# A helical minibinder against a fungal SSCRP protein

The starting design was a 93-residue helical minibinder, modelled against an SSCRP protein from Pezizomycotina.

Target sequence: MFLSSALTLLTLASTAFAHPSLTPRDAQTVHLTFHGGPASYSMEFAADGVVHQTNNDIAVSIIDAPDYFAQSNCHFVTDGPVAFVSSISPQGVQQLLVGPPQPIRSVSCSGVCLPTYSDCYINGQPQGTCCAGYCAANKCRPWVNPYA

Starting binder sequence: SKEEREKVLEEVKKLIKKAIKKLKKEGAEEELRKLEEIRRKLESGEVEFTEEELRELKEDLELYLKHGNKKQFSQSLQFYSFLVRVYLEHKNQ

The predicted pose of the binder on its target:
């Protein structure tokens, strides 16, 4: 009949949150820009699973994700139902389109993607997904608009 | 050359048919939709990829058929869907 939380569970919970392998310096940095018409705001954080509040109420329609595979590796919290559609701007910027436009409350990102010009194939074996761009000639290549 | 471009295009068309069958077996609806659109635009001649672009698409198709890495192939399809849109928009200016 002893409260396990008073003795062992509290101490175990404290030690579990101090895991050194989850430090931010080991994770890729994510840069996101959230657009709502002429208004926008930016965020920068580590892809280490930590939740970041936007603290911004603009209705976001486009999220630029120029250096991270946010489509697969990020989770965006909204108040209402939402769909995210991957797109590439005419300038070659990797984006998520937000439908319907609405505030983004928070974001978390985790997982490894391959930086631009990293090997996406080695000896015929796939190495992962590109952070930005696509795998061509065994390397991650940036999006290129031939008319830009 | 124009002759070499057409040879690669015919090779690409054959590989697209194989990739469509594989995507159907995997239930990859988004990738299937993109590849079918790319196929239609290339077959109709409405969009003309350069020889280099066709060789890149050929290599991506071959890698998908060999290794089955859908996530990497999905990123490639995003690029070729983007190229189709860019070429169509330029044509209409």
């Amino acid at each position: 009949m002893f409260l396990s939380s008073a003795l062992t569970l509290l101490t175990l919970a404290s030690t579990a949150f101090a895991h050194p392998s989850l430090t931010p310096r080991d994770a890729q940095t994510v840069h996101l820009t959230f657009h709502g018409g002429p208004a926008s705001y930016s965020m920068e954080f580590a892809a280490d699973g930590v939740v970041h509040q936007t603290n911004n109420d603009i209705a976001v329609s486009i999220i630029d994700a120029p250096d991270y595979f946010a489509q697969s590796n990020c989770h965006f919290v909204t108040d209402g139902p939402v769909a995210f559609v991957s797109s590439i701007s005419p300038q070659g910027v990797q984006q998520l389109l937000v439908g319907p436009p609405q505030p983004i409350r928070s974001v978390s990102c985790s997982g490894v993607c391959l930086p631009t010009y990293s090997d996406c194939y080695i000896n015929g074996q796939p190495q992962g997904t590109c952070c930005a761009g696509y795998c061509a000639a065994n390397k991650c290549r940036p999006w290129v608009n031939p008319y830009a | 050359s124009k002759e070499e471009r057409e040879k690669v295009l015919e090779e690409v068309k054959k590989l697209i048919k194989k990739a469509i069958k594989k995507l159907k077996k995997e239930g990859a609806e988004e990738e299937l939709r993109k590849l079918e659109e790319i196929r239609r635009k290339l077959e109709s001649g409405e969009v003309e990829f350069t020889e280099e672009e066709l060789r890149e698409l050929k290599e991506d198709l071959e890698l998908y058929l060999k290794h089955g890495n859908k996530k990497q192939f999905s990123q490639s399809l995003q690029f070729y869907s983007f190229l189709v849109r860019v070429y169509l928009e330029h044509k209409n200016q």

All structures and effects on binding described here were computed, not measured.

The binder's fourth helix supplied most of the interface. Near its beginning, Gln72 and Gln75 hydrogen-bonded to the backbone of a target loop. In its middle, Gln78 and Phe79 met target Trp143, and Phe82 rested against target Ile88 and Asn145. Its far end covered target Pro146 and Tyr147. From the third helix, Glu56 reached target Tyr134, while Leu63 and His67 lay against target Tyr121.

Each design was made from, and compared with, the best one so far, called the working design.

## The fourth helix beside the target strand

In the prediction, Arg85Asp strongly disfavored complex formation. Binder Arg85 had only grazed target Ile88 and Ser87, and the aspartate variant could not be placed reliably. So light a contact did not explain so large a loss.

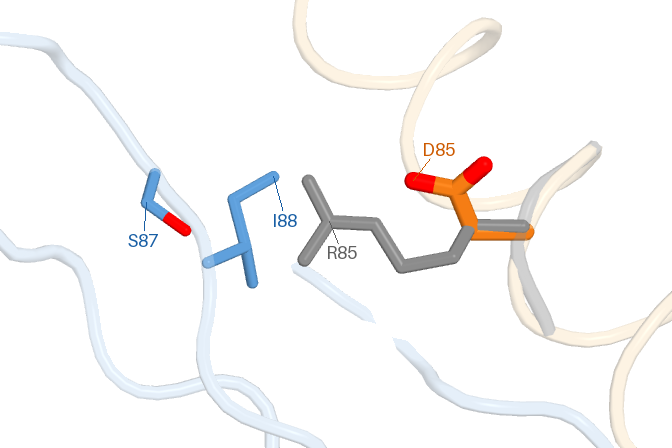
Arg85Asp laid onto the earlier pose, with the old side chain gray, the new one orange, and target Ser87 and Ile88 blue. Dashes in these pictures mark polar contacts in a single prediction; the text follows the consensus of the predictions, so the two can differ.

Gln78Ser was classed as reducing predicted affinity. Binder Gln78 had hydrogen-bonded to target Ser86 and leaned on Trp143, whereas serine gave no dependable pose. Serine can also form hydrogen bonds, but it was probably too short to serve both partners.

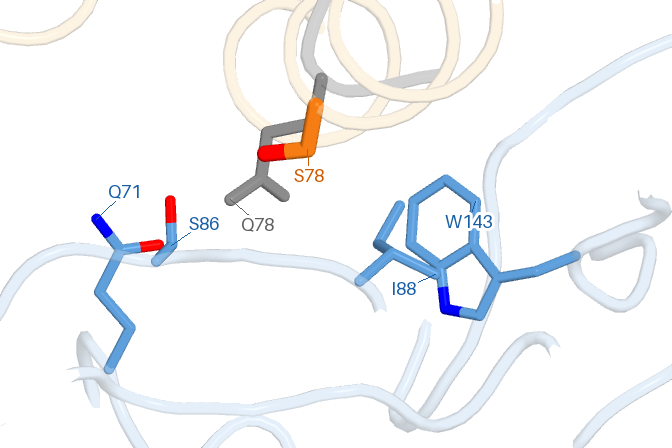
Gln78Ser, with target Gln71, Ser86, Ile88 and Trp143.

With Phe82Tyr in place, the binder was expected to bind far worse. Binder Phe82 had sat against target Ile88 and Asn145, and the mutant had no well-defined binding mode. Tyrosine adds only a hydroxyl, which suggested that the site lacked either room or a partner for that group.

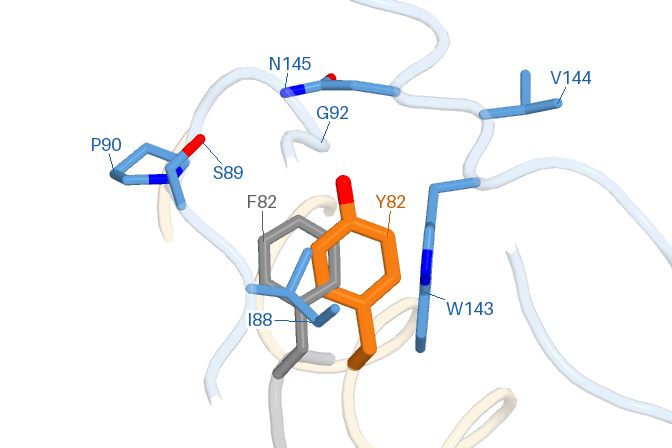
Phe82Tyr, with nearby target residues including Ile88, Pro90 and Asn145.

When Phe82Ile was applied, predicted binding weakened sharply. No reliable arrangement replaced the ring's contacts with target Ile88 and Asn145. Hydrophobicity alone seemed insufficient, perhaps because a branched side chain cannot offer the broad, flat face of a ring.

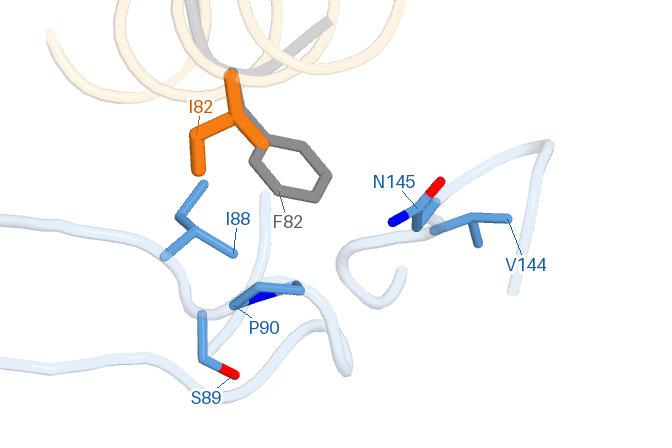
Phe82Ile laid onto the earlier pose, near target Ile88, Val144 and Asn145.

Against the working design, Arg85Glu ranked far lower for predicted binding. Arginine's light touch on target Ser87 and Ile88 gave way to an uncertain pose. Glutamate is longer than aspartate, yet both fared badly, pointing to the charge reversal or the loss of arginine's long hydrogen-bond donor.

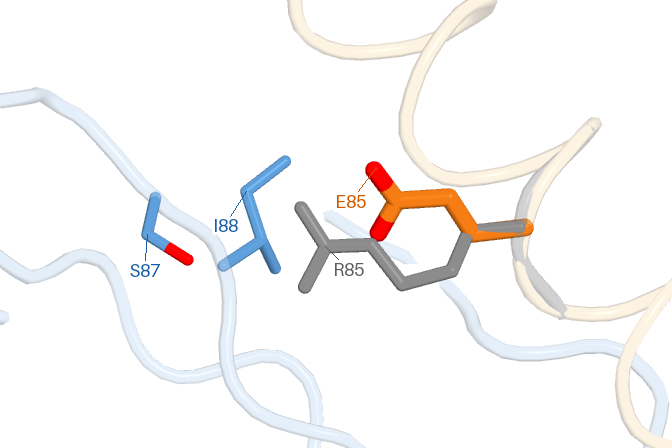
Arg85Glu laid onto the earlier pose, beside target Ser87 and Ile88.

## The third helix and position 82

Leu63Lys was predicted to disfavor the complex heavily. Binder Leu63 had lain against the ring of target Tyr121, and the lysine variant found no convincing placement. The likely cost was putting a charge, which prefers water, into a nonpolar contact.

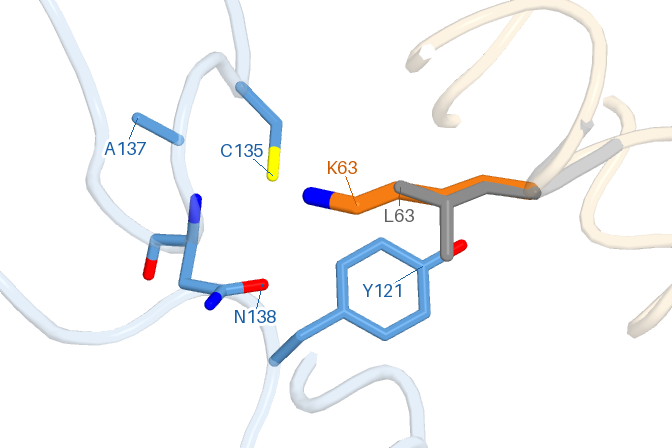
Leu63Lys laid onto the earlier pose, with target Tyr121, Cys135, Ala137 and Asn138.

Phe82Val was computed to be strongly affinity-reducing. Its pose was unreliable, but valine is smaller even than isoleucine and presumably could not cover the surface of target Ile88 and Asn145 as phenylalanine had.

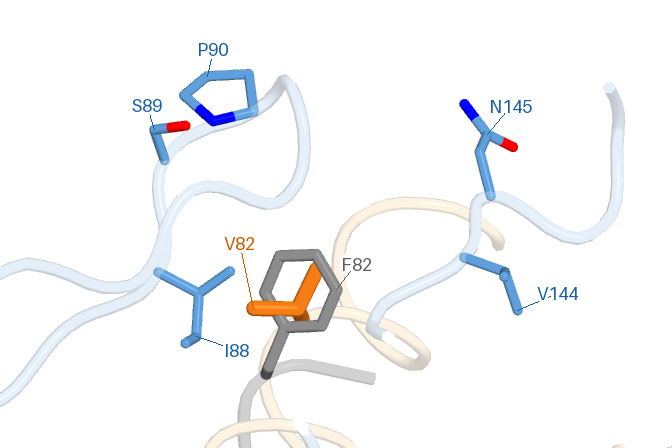
Phe82Val, with target Ile88, Ser89, Pro90, Val144 and Asn145.

Carrying Glu59Val, the binder was predicted to bind worse. Binder Glu59 had only brushed target Ala137, and with valine the complex was poorly defined. A nonpolar side chain near that alanine brought no benefit, though the contacts did not show why it hurt.

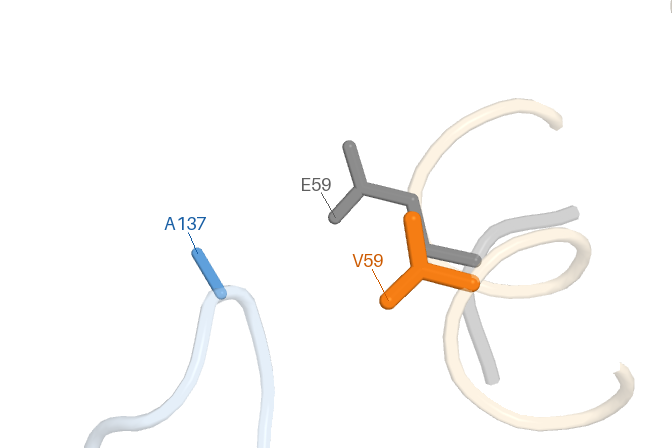
Glu59Val, beside target Ala137.

Once Glu59Tyr was introduced, the hold on the target was expected to weaken. Glutamate's marginal contact with target Ala137 again gave way to an uncertain pose. Since both a small and a large neutral residue lost ground, glutamate's charge or its preference for helices may have mattered.

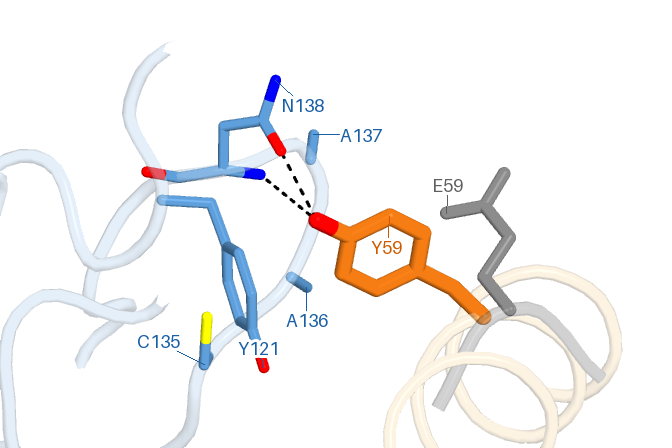
Glu59Tyr, with target Tyr121 and Cys135 through Asn138.

Compared with the working design, Phe82Gln placed far lower in computed binding. It yielded no trustworthy pose. A flexible, polar amide was apparently a poor substitute for a rigid, nonpolar ring against target Ile88 and Asn145. The starting sequence remained the working design.

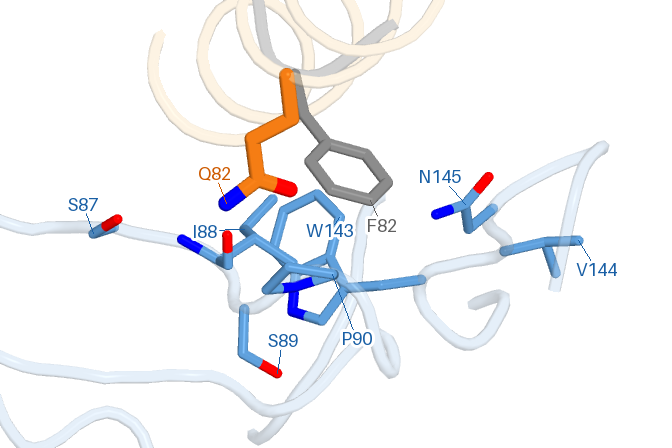
Phe82Gln laid onto the earlier pose, near target Ile88, Trp143 and Asn145.

## The central aromatic patch and the second helix

Phe79Tyr was predicted to favor complex formation strongly, and it was carried forward. Both the old and the new binder ring rested against target Tyr134 and Trp143, so a change of packing partners did not explain the gain. One possibility was that a polar group suited this site, where target backbone lay nearby.

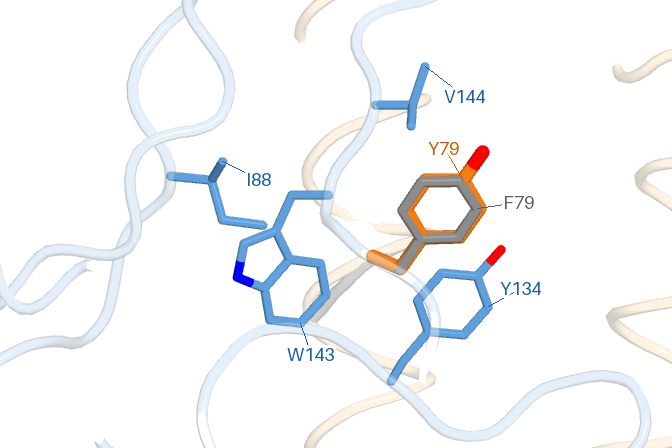
Phe79Tyr, with target Ile88, Tyr134, Trp143 and Val144.

Glu37Asn was classed as roughly neutral for predicted affinity and was not kept. This position on the binder's second helix made no lasting target contact with either side chain. Elsewhere, binder Val86 lost its contact with target Pro146, at no evident cost.

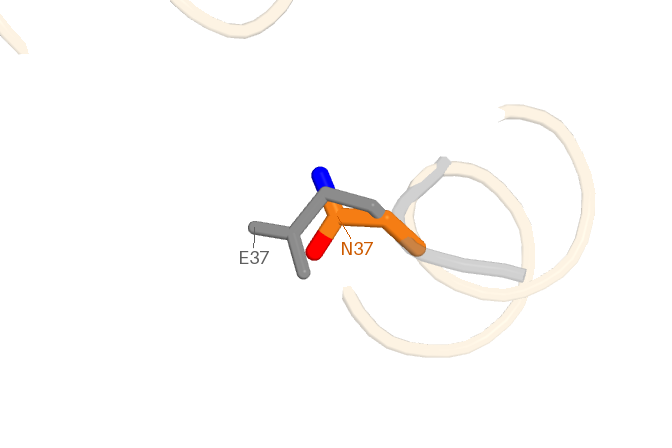
Glu37Asn, with no target residue close enough to be drawn.

## The fourth helix along the target loops

With Gln72Ile in place, the binder was expected to bind better, and the mutation joined Tyr79 in the working design. Binder Gln72 had hydrogen-bonded to target Tyr121 and to the backbone of Cys120 and Gly128. Isoleucine gave up those bonds, kept the packing against Tyr121, Gly128 and Cys135, and added Pro126.

Other positions also adjusted. Binder Glu56 gained packing against target Tyr134 and Ala136, and binder Asn69 against target Pro126, while binder Lys71 lost a hydrogen bond to target Ser72. Interface hydrogen bonds must repay the cost of stripping water from polar groups, and here a nonpolar fit seemed to be worth more.

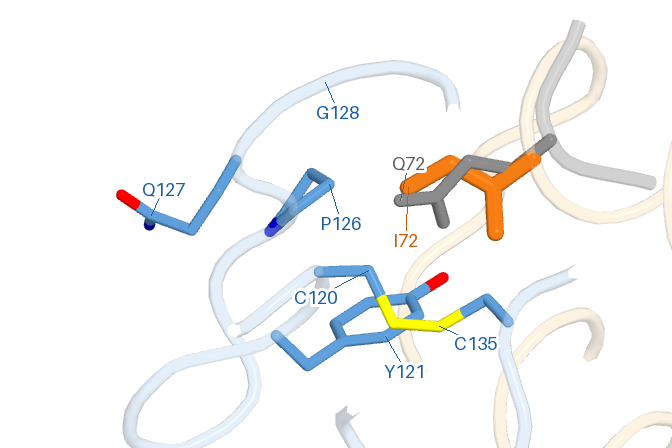
Gln72Ile, with target Cys120, Tyr121, Pro126, Gly128 and Cys135.

When Phe82His was applied, modelled binding weakened greatly. Histidine still touched target Ile88 and formed a hydrogen bond to the backbone of Val144, but it lost the contact with Asn145. Binder Tyr79, which bonded to the Val144 backbone in the working design, no longer did so. The new bond thus appeared to come at the price of an existing one, with poorer packing besides.

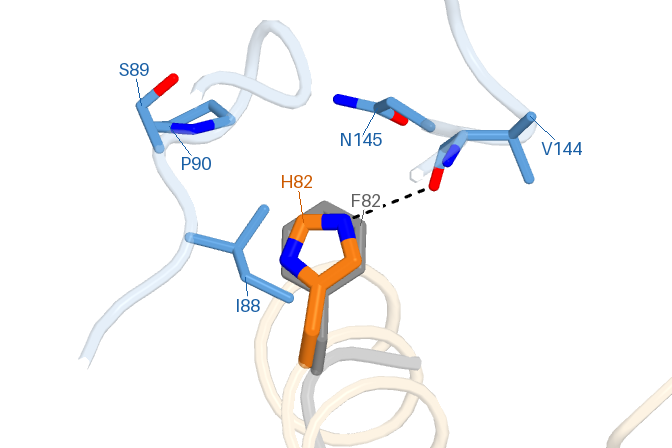
Phe82His, with target Ile88, Ser89, Pro90, Val144 and Asn145.

Set against the working design, Gln75Trp ranked far lower for predicted binding. Binder Gln75 had nestled among target Phe69, Thr129, Cys130 and Tyr134, hydrogen-bonding to the backbone of Cys130. The tryptophan variant could not be positioned with confidence. Its bulky rings probably neither fitted that space nor reproduced the bond.

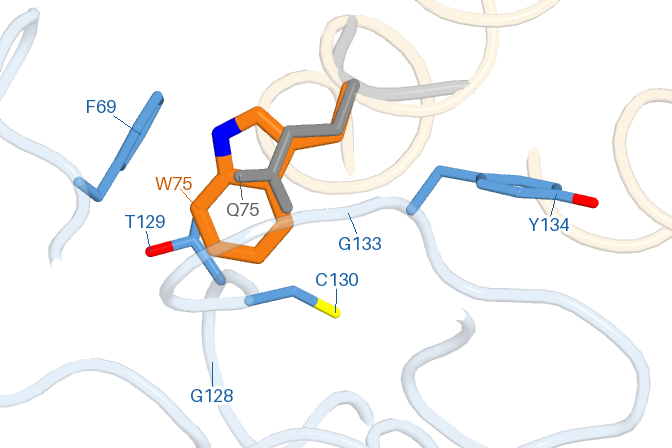
Gln75Trp laid onto the earlier pose, among target Phe69, Thr129, Cys130 and Tyr134.

Tyr79Gln favored complex formation in the prediction and entered the working design. Like tyrosine, glutamine lay against target Tyr134, Trp143 and Val144 and hydrogen-bonded to the Val144 backbone. Binder Phe82 gained contacts with target Ser89 and Val144, while binder Val86 lost target Pro146.

Position 79 therefore did not seem to need a ring. Both replacements for phenylalanine offered a hydrogen-bonding group, and the slimmer glutamine may also have let Phe82 settle more closely.

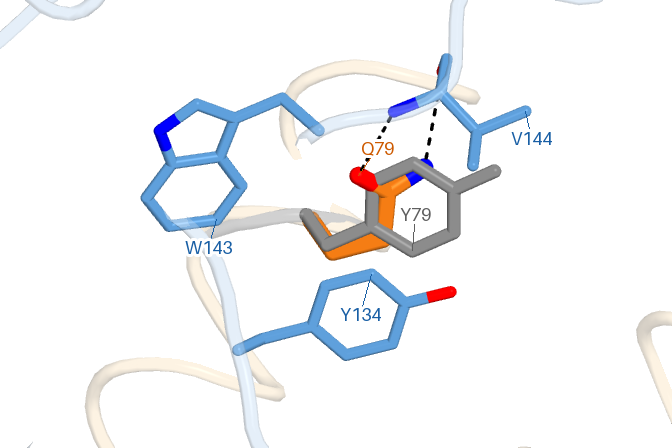
Tyr79Gln, with target Tyr134, Trp143 and Val144.

## The second helix

Glu37Asn, tried on this new working design, was computed to be about affinity-neutral and was left out. Neither residue held a steady contact with the target, consistent with a position outside the interface.

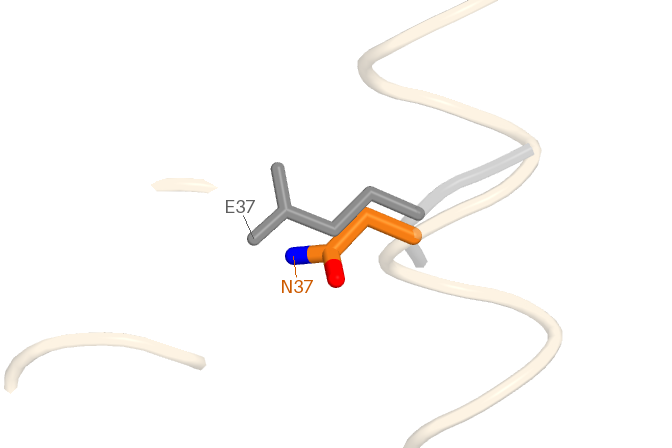
Glu37Asn, with no target residue near enough to appear.

## What the target wanted from a binder

The best design carried Gln72Ile and Phe79Gln, the latter reached through tyrosine. Its predicted binding was far better than that of the start, and its interface was modelled with confidence.

Final binder sequence: SKEEREKVLEEVKKLIKKAIKKLKKEGAEEELRKLEEIRRKLESGEVEFTEEELRELKEDLELYLKHGNKKIFSQSLQQYSFLVRVYLEHKNQ

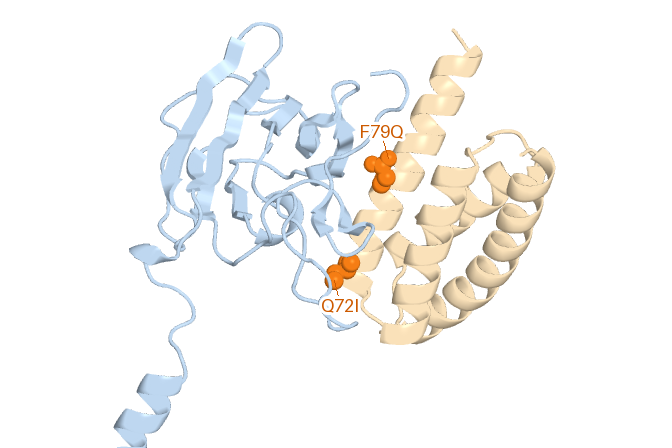
The whole final complex, with the target pale blue, the binder pale orange, and the side chains that differ from the start as orange spheres.

The predictions favored a fourth helix that mixed nonpolar packing with well-placed hydrogen bonds. Isoleucine suited binder position 72, against target Tyr121 and Pro126. Glutamine suited positions 75, 78 and 79, where it packed against target aromatic rings and bonded to the Cys130 backbone, Ser86 and the Val144 backbone, respectively. At position 82, phenylalanine far outranked every alternative tried. Arginine was preferred at 85, and in the final model it hydrogen-bonded to target Ser87 and the Ile88 backbone. On the binder's third helix, the predictions favored keeping Leu63 against target Tyr121 and, for less clear reasons, Glu59.

They disfavored acidic residues at binder position 85, lysine at 63, tryptophan at 75, a short serine at 78, valine or tyrosine at 59, and smaller or more polar side chains at 82. Changing position 37, away from the interface, made little predicted difference.